Engineer: The surface this antibody Fv covers on a YcfA family protein from Methylobacterium spans a helix, neighboring strands and loops.

Target: MAPKQRSRKTRDVLSMLAKDGWFVARKGPGDHVQYKHPTKPGKVTVDGGASEIPTGTLHNIYRQAGWEW

Starting design: VH: QVQLVQSGAEVKKPGASVKVSCRASGYTFTNYGLSWVRQAPGQGLEWMGWIFTKNGDTDYSQKLQGRVTMTTDTSTNTVYMELRTLQSDDTAVYYCARLEPVRDEFLTSYSMDVWGQGTTVTVSS VL: DVVMTQSPLSLPVTLGQPASISCRSSQSLLLYGRNIGLNWFQQGPGQSPRRLIYKVSNRASGVPDRFSGSGSGTDFTLKISRVEAEDVGVYYCMQYQFGPYTFGGGTKVEIK

This is the structural model for those sequences.
């Protein structure tokens, strides 16, 4: 497979969540927002206050969302 | 024609349970979730929770957590709402409503686009 | 929980005249600079609610163009440009931006 290029920009991650059908389920502590999906298990948590997401955190978001890393 | 048809009125005593059904037609049942909303006599609308019909995932209002259970039967395109340990202030009309996705570039949310006819539940001693 | 406050609670109107209903949230419904999670519903006497406006300002299918929604942040408005007899009933705003979903207390529109 070709190497994947992953944006660390928060707004790009938010756009991907919206396109994939993740909806805002509740507001968490600070700027954290919890997402749920009508057909996918689990939750995704995003810190919406940061403009960029650290690579380790981004990896967790991909795993939670079921996206290929 | 998208339609949600609910079961008939119920009269219950305090401490009992009620199970209200909501049968969907006119669309692909598993493509949409449903929400339940109740309205006490002379009062406004109160959100109870939702269920997504494909996987059975639910989220309930904190007020009702522990007393409410929502389930689906995909063979009959029906959602059920069971409310246990009924008290007099559970007297209300209970509505089911279909959840339609609403999107822009950065957000998806779920709105109630089609409502059932309502089911009156009366709790009296 | 987000508290939705409607005003007025009762709105007597003259046929053919405009009407305006206010809805205020206890916290901003903006998320990432966006408002999408605000509905208006209409409930006629003895009837189920029906969706009028979704996504703040979008009319639902079959809703006459005399109904319009606007607002941002904490302040939202439903307007009826010319009230007709069929517009009587109770109007509710609802936020669905953040769980749990919450409704305003309702505004009763009636012909005087």
């Amino acid at each position: 497979m070709a190497p994947k290029q992953r944006s660390r920009k928060t707004r790009d991650v938010l756009s991907m969540l919206a396109k994939d059908g993740w909806f805002v389920a509740r507001k968490g502590p600070g700027d954290h927002v919890q997402y749920k999906h009508p057909t996918k298990p689990g939750k995704v948590t995003v810190d919406g206050g940061a403009s960029e997401i650290p690579t380790g955190t981004l990896h967790n978001i991909y795993r939670q969302a079921g996206w290929e890393w | 024609q998208v339609q949600l048809v609910q079961s008939g009125a119920e009269v219950k005593k305090p401490g009992a349970s009620v199970k209200v059904s909501c049968r969907a037609s006119g669309y692909t049942f598993t493509n949409y979730g449903l929400s339940w909303v109740r309205q006490a006599p002379g009062q406004g609308l109160e959100w109870m929770g939702w269920i997504f019909t494909k996987n059975g995932d639910t989220d309930y209002s904190q007020k009702l957590q522990g007393r409410v259970t929502m389930t689906t039967d995909t063979s009959t395109n029906t959602v059920y709402m069971e409310l246990r340990t009924l008290q007099s202030d559970d007297t209300a009309v209970y509505y089911c409503a279909r959840l339609e996705p609403v999107r822009d570039e950065f957000l998806t949310s779920y709105s109630m686009d089609v409502w059932g006819q309502g089911t009156t539940v009366t709790v009296s001693s | 929980d987000v508290v939705m406050t409607q005003s007025p609670l009762s709105l007597p109107v003259t046929l053919g005249q405009p009407a305006s209903i206010s809805c205020r949230s206890s916290q901003s419904l903006l998320l990432y600079g966006r408002n999408i999670g605000l509905n208006w519903f209409q409930q006629g006497p003895g009837q189920s609610p029906r969706r009028l406006i979704y996504k703040v300002s979008n009319r639902a299918s079959g809703v006459p163009d005399r109904f319009s929604g606007s607002g941002s942040g904490t302040d939202f408005t439903l307007k009826i440009s010319r009230v007709e007899a069929e517009d009587v009933g109770v109007y509710y705003c609802m936020q669905y931006q953040f769980g749990p979903y919450t409704f305003g207390g309702g505004t009763k529109v009636e012909i005087k």

Analyst: All structures and binding effects here are computed, not measured. Numbering is sequential along each chain; binder residues carry VH or VL, and the rest are the target's. Initially, VH aromatics surround Phe23, VH aspartates pair with Arg26 and Lys36, and both chains reach the helix at Leu14.

Engineer: What do VH K54Q, T58R and T108K do with VL L31G?

Analyst: The predicted effect is strongly negative, so the baseline stays. VH Thr108 originally hydrogen-bonds to the Ala18 backbone, VH Lys54 meets Thr39 and VL Leu31 meets Val24. The variant has no reliable placement, leaving the cause open.

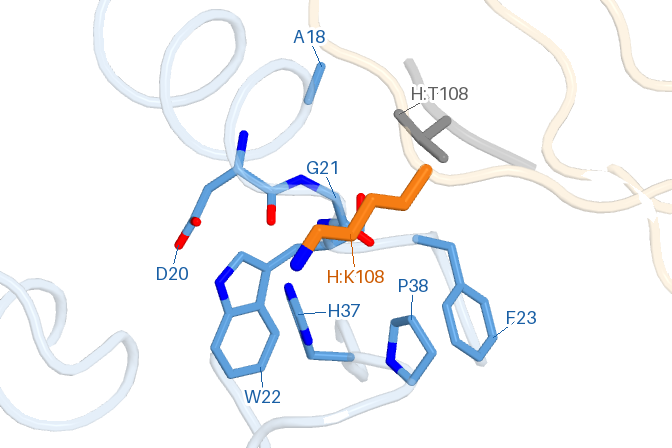
VH T108K on the earlier pose near Ala18 and Phe23, with the old side chain gray, the new orange and target residues blue. Here and below, any dashes link polar atoms that lie close in one sampled model; the description keeps to bonds found in a majority of the models.

Engineer: And VH D57S, T58I and Y110W with VL F98L?

Analyst: Predicted affinity decreases. VH Ser57 gives up the Lys36 salt bridge, VH Trp110 lacks tyrosine's hydrogen bond to the Gly21 backbone, and VL Leu98 loses Val24. Any of these may contribute.

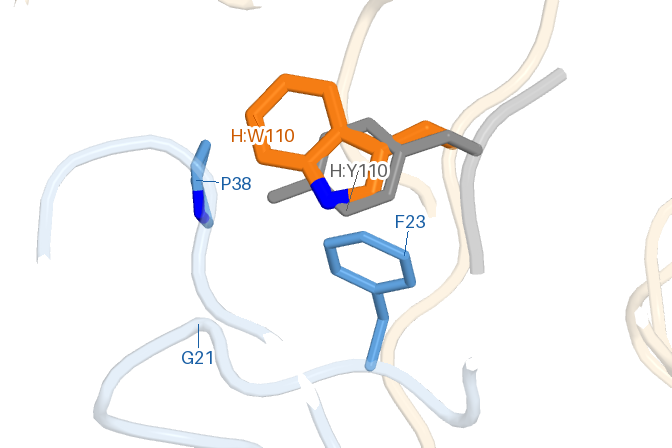
VH Y110W beside Gly21, Phe23 and Pro38.

Engineer: What about VH T108I with VL G99E?

Analyst: This variant is predicted to bind better and becomes the baseline. In CDR-H3, VH Ile108 trades the Ala18 hydrogen bond for packing against Ala18, Gly21 and Phe23, plus a backbone bond to Val24. In CDR-L3, VL Glu99 keeps the backbone bond to Ala25 and adds salt bridges to Arg26 and Lys36. Matching nonpolar and basic patches plausibly outweighs losses that include the VH Asp57 salt bridge.

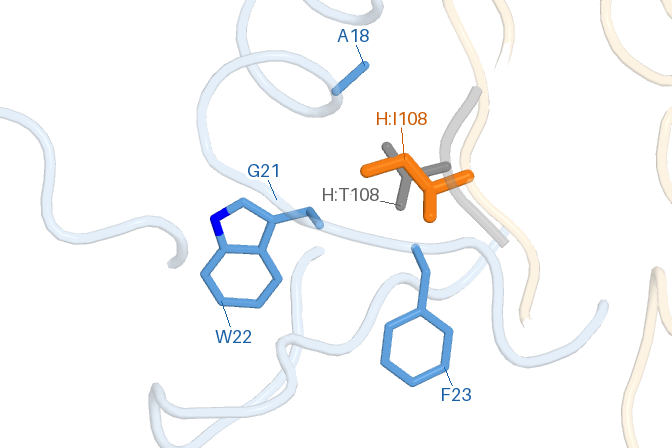
VH T108I beside Ala18, Gly21 and Phe23.

Engineer: How do VH E105Y and F106Y fare?

Analyst: They are predicted to impair binding greatly. VH Tyr106 lies against Arg11, Leu14 and Ser15 just as phenylalanine does, and VH position 105 only grazes the helix either way. The contacts don't explain the drop.

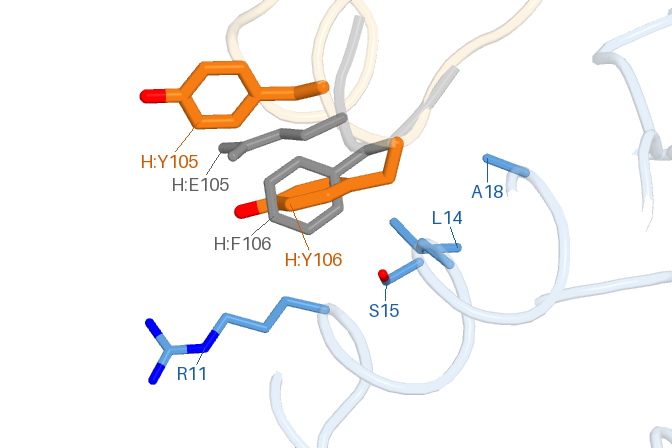
VH E105Y and F106Y near Arg11, Leu14, Ser15 and Ala18.

Engineer: What follows from VH D59Y with VL Y32V?

Analyst: Predicted affinity decreases sharply, with no dependable pose. The mutations remove an acid bridging Arg26 and Lys36 and a CDR-L1 ring resting on Leu14 and Gly48; either could matter.

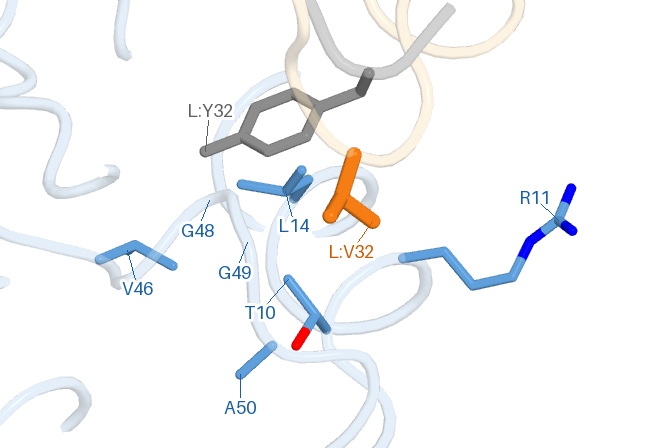
VL Y32V near Leu14 and Gly48.

Engineer: Take VH L107K with VL L31V, Y32G and E99N.

Analyst: The predicted effect is negative. Neutral VL Asn99 keeps the Ala25 backbone bond but neither salt bridge. The shortened VL residues 31 and 32 now only brush the target, while VH position 107 stays peripheral. Lost charge pairing and packing are both plausible causes.

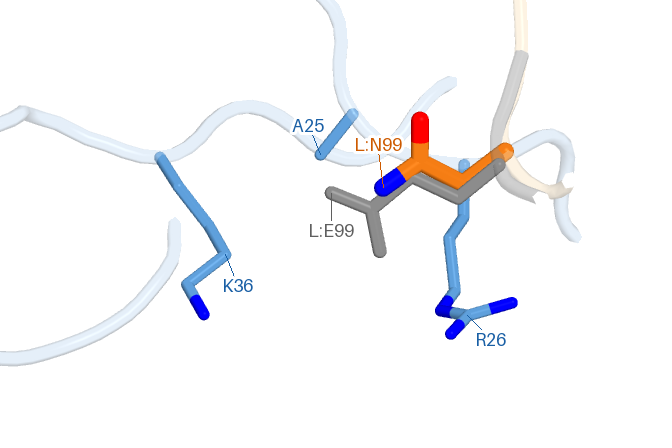
VL E99N beside Ala25, Arg26 and Lys36.

Engineer: What happens with VH D57I and VL F98W?

Analyst: Predicted affinity increases, and both mutations join the baseline. VH Asp57 has no stable contact by now, whereas isoleucine lies against Thr39 and Lys40, and nearby VH Asn55 gains a bond to the Thr39 backbone. The larger ring of VL Trp98 adds Val33 to Val24, Arg26 and Lys27. Broader packing probably helps.

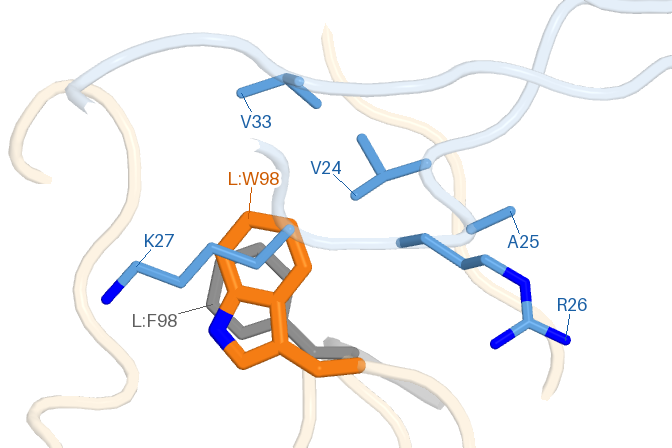
VL F98W beside Val24, Arg26, Lys27 and Val33.

Engineer: And VH F106Y, L107F and Y110S with VL E99M?

Analyst: That variant is predicted to bind far worse and cannot be placed reliably. Serine removes a ring from beside Phe23, and methionine cannot form salt bridges with Arg26 and Lys36, though neither change is isolated.

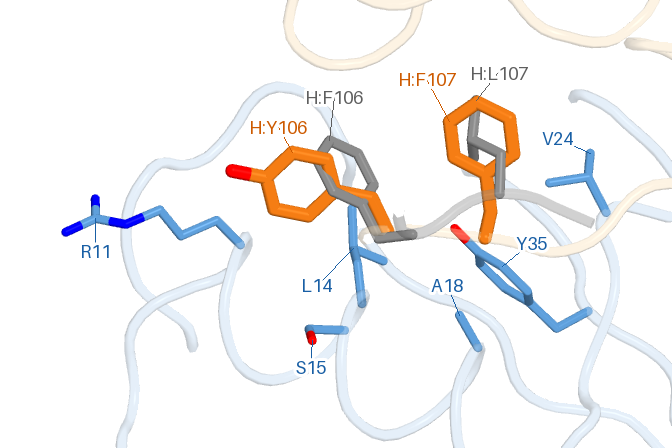
VH F106Y and L107F near Leu14, Ala18 and Val24.

Engineer: How about VH I108V with VL E99Y?

Analyst: The pair is predicted to impair binding. The shorter VH Val108 loses Ala18 and the Val24 backbone bond, although it reaches Trp22. VL Tyr99 holds Ala25 but forms no salt bridges, again suggesting that charge matters there.

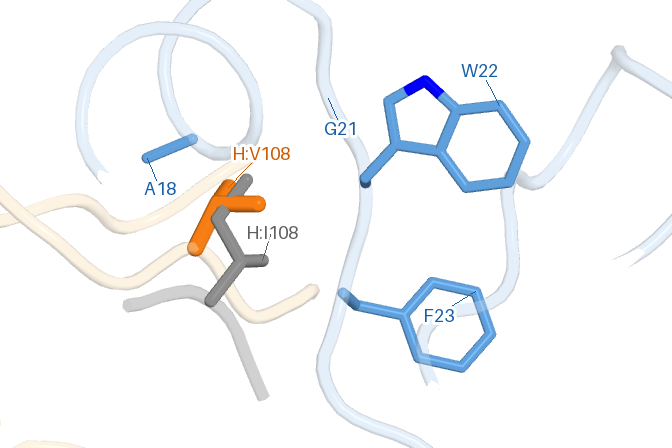
VH I108V beside Ala18, Gly21, Trp22 and Phe23.

Engineer: What do VH W50M and F106E do?

Analyst: Predicted affinity is essentially unchanged, and the baseline stays. VH Met50 keeps Phe23 but loses Lys36, VH Glu106 retains only Leu14, and VH Asp59 lets go of Arg26. Neither ring seems indispensable.

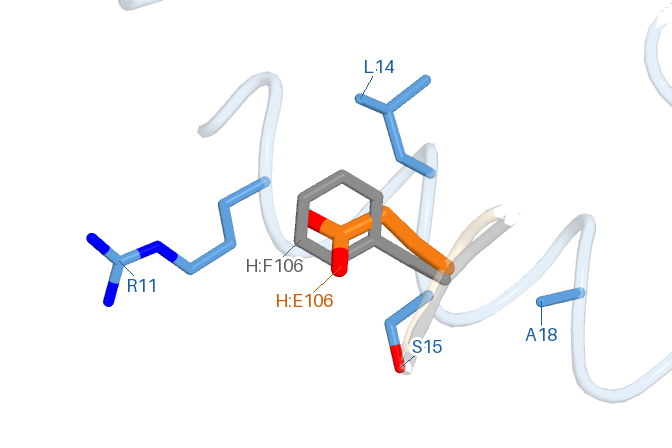
VH F106E near Arg11, Leu14 and Ser15.

Engineer: Consider VH N55Q, I57K and E105Y with VL W98D.

Analyst: The predicted effect is about neutral, so none is kept. VH Gln55 loses the Thr39 hydrogen bond, but VH Lys57 bonds to the backbones of His37 and Lys40. VL Asp98 gives up Val24 and Val33 while bonding to the Lys27 backbone. New polar contacts may offset lost packing.

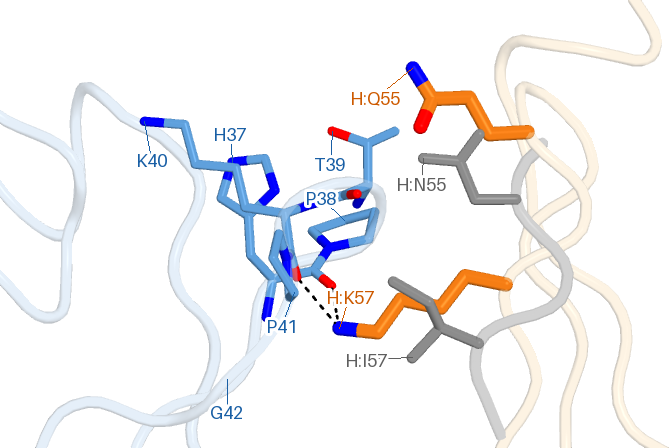
VH I57K and N55Q beside His37, Thr39 and Lys40.

Engineer: What about VL E99D and Y101N?

Analyst: Predicted affinity decreases steeply. VL Asp99, one carbon shorter, pairs with Lys36 but misses Arg26, and VL Asn101 loses a faint Phe23 contact. The bridge from VH Asp59 to Arg26 and the bond from VH Ile108 to Val24 also vanish. Reach may matter alongside charge.

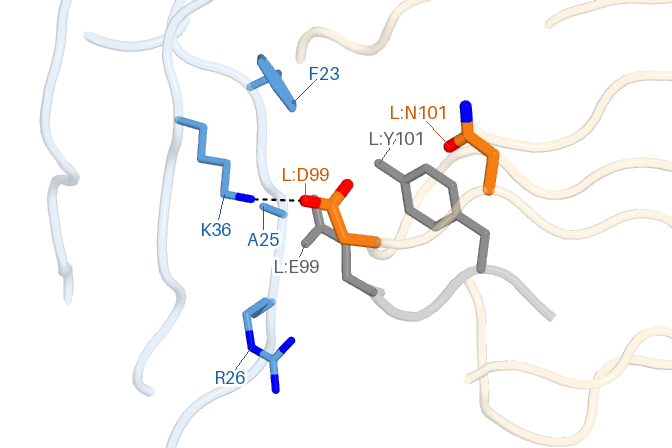
VL E99D and Y101N near Phe23, Arg26 and Lys36.

Engineer: And VH F52L and Y110N with VL L31D and Y32I?

Analyst: These are predicted to impair binding severely, leaving no trustworthy pose. Two rings at Phe23 go, along with a ring at Leu14 and a leucine at Val24, which may strip too much nonpolar packing.

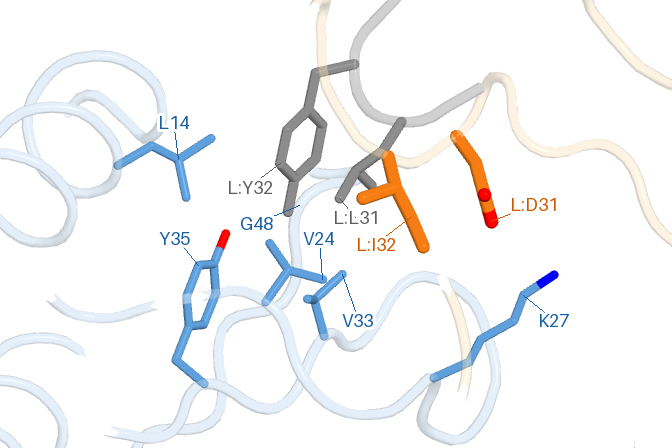
VL Y32I and L31D on the earlier pose near Leu14, Val24 and Tyr35.

Engineer: How do VH P101M, R103Q, F106Y and Y110L fare?

Analyst: The predicted effect is positive, and all four enter the baseline. VH Pro101 makes no lasting contact, but flexible, nonpolar methionine reaches Phe23 and Pro38. VH Leu110 keeps Phe23, VH Gln103 stays marginal, and VH Tyr106 loses Arg11. Fuller packing around Phe23 is a reasonable explanation. F106Y also appears in two much poorer variants, so its own effect is unclear.

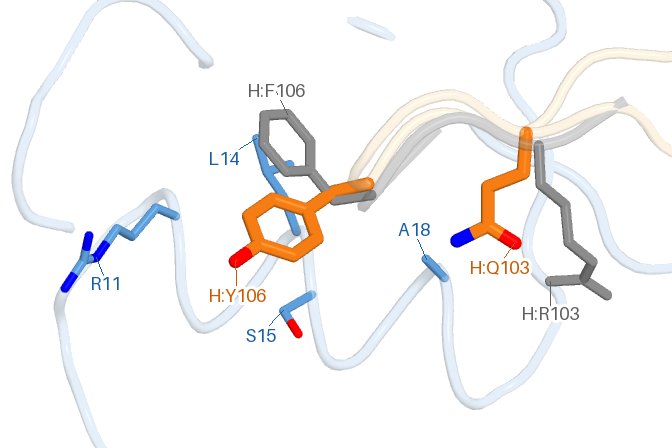
VH F106Y and R103Q near Leu14, Ser15 and Ala18.

Engineer: What about VH Y106F with VL Y32F, W98F and E99G?

Analyst: This variant is predicted to bind worse. VH Phe106 swaps Ser15 for Arg11 and VL Phe32 gains Val33, but VL Phe98 loses Arg26 and Val33, and VL Gly99 gives up the Arg26 salt bridge. The CDR-L3 losses seem the likelier cause.

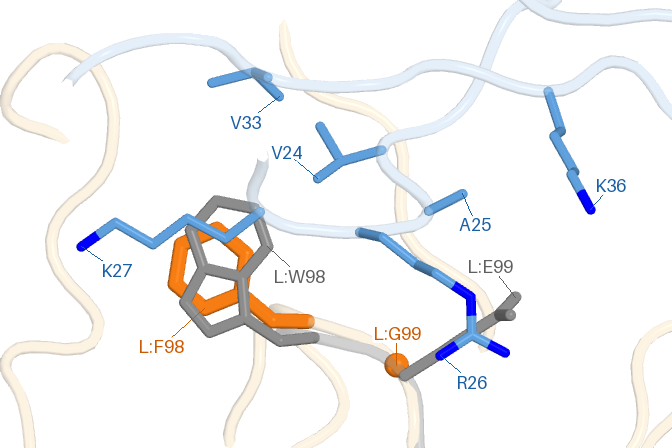
VL W98F and E99G beside Arg26, Val33 and Lys36.

Engineer: And VH M101Y with L110F?

Analyst: The predicted effect is heavily negative. VH Tyr101 loses Phe23 and only skims Gly21 and Pro38, while VH Phe110 still meets Phe23. The VH bonds to Arg26 and Val24 disappear too, perhaps because two rigid rings fit poorly together here.

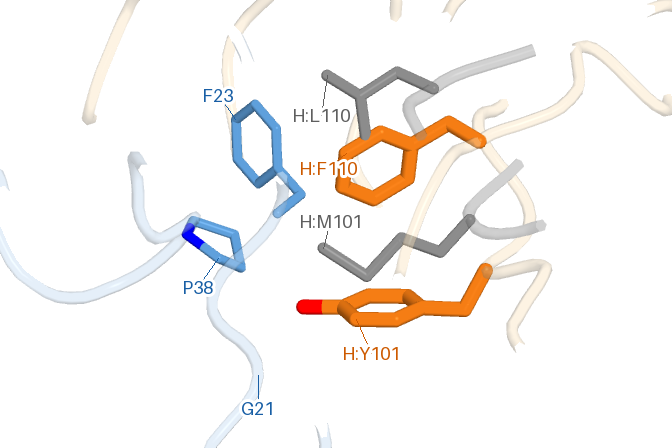
VH M101Y and L110F near Gly21, Phe23 and Pro38.

Engineer: Which design comes out best?

Analyst: The one carrying VH D57I, P101M, R103Q, F106Y, T108I and Y110L with VL F98W and G99E. It is predicted to bind far better than the start, with a confidently modelled interface.

Final design: VH: QVQLVQSGAEVKKPGASVKVSCRASGYTFTNYGLSWVRQAPGQGLEWMGWIFTKNGITDYSQKLQGRVTMTTDTSTNTVYMELRTLQSDDTAVYYCARLEMVQDEYLISLSMDVWGQGTTVTVSS VL: DVVMTQSPLSLPVTLGQPASISCRSSQSLLLYGRNIGLNWFQQGPGQSPRRLIYKVSNRASGVPDRFSGSGSGTDFTLKISRVEAEDVGVYYCMQYQWEPYTFGGGTKVEIK

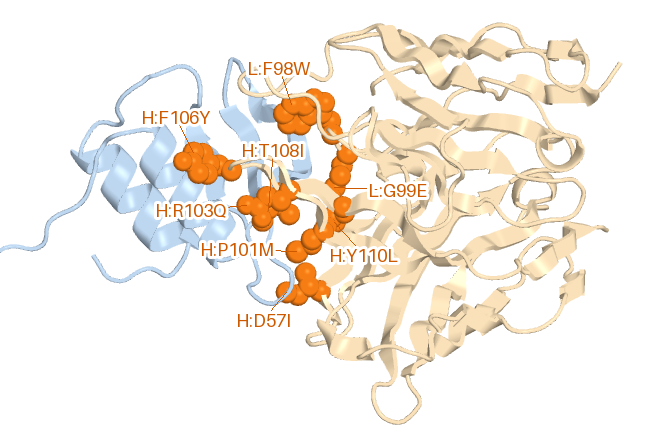
The final complex, with the target pale blue, the binder pale orange and changed side chains as orange spheres.

Engineer: So what does this target want from a binder?

Analyst: The predictions favor nonpolar packing around Phe23, from VH Phe52, Met101, Ile108 and Leu110, beside acids facing Arg26 and Lys36, from VH Asp59 and VL Glu99. VL Leu31 and Tyr32 cover Val24 and Leu14, and backbone bonds hold Val24 and Ala25. VH Ile57 and VL Trp98 extend the packing, though polar replacements are tolerated in combination, and VH positions 50 and 106 also look adaptable.

The predictions disfavor shortening or neutralizing VL Glu99, shrinking VL residues 31 and 32, small polar residues at VH 110, and paired aromatics at VH 101 and 110. Since every variant combines mutations, each single-position preference remains an inference.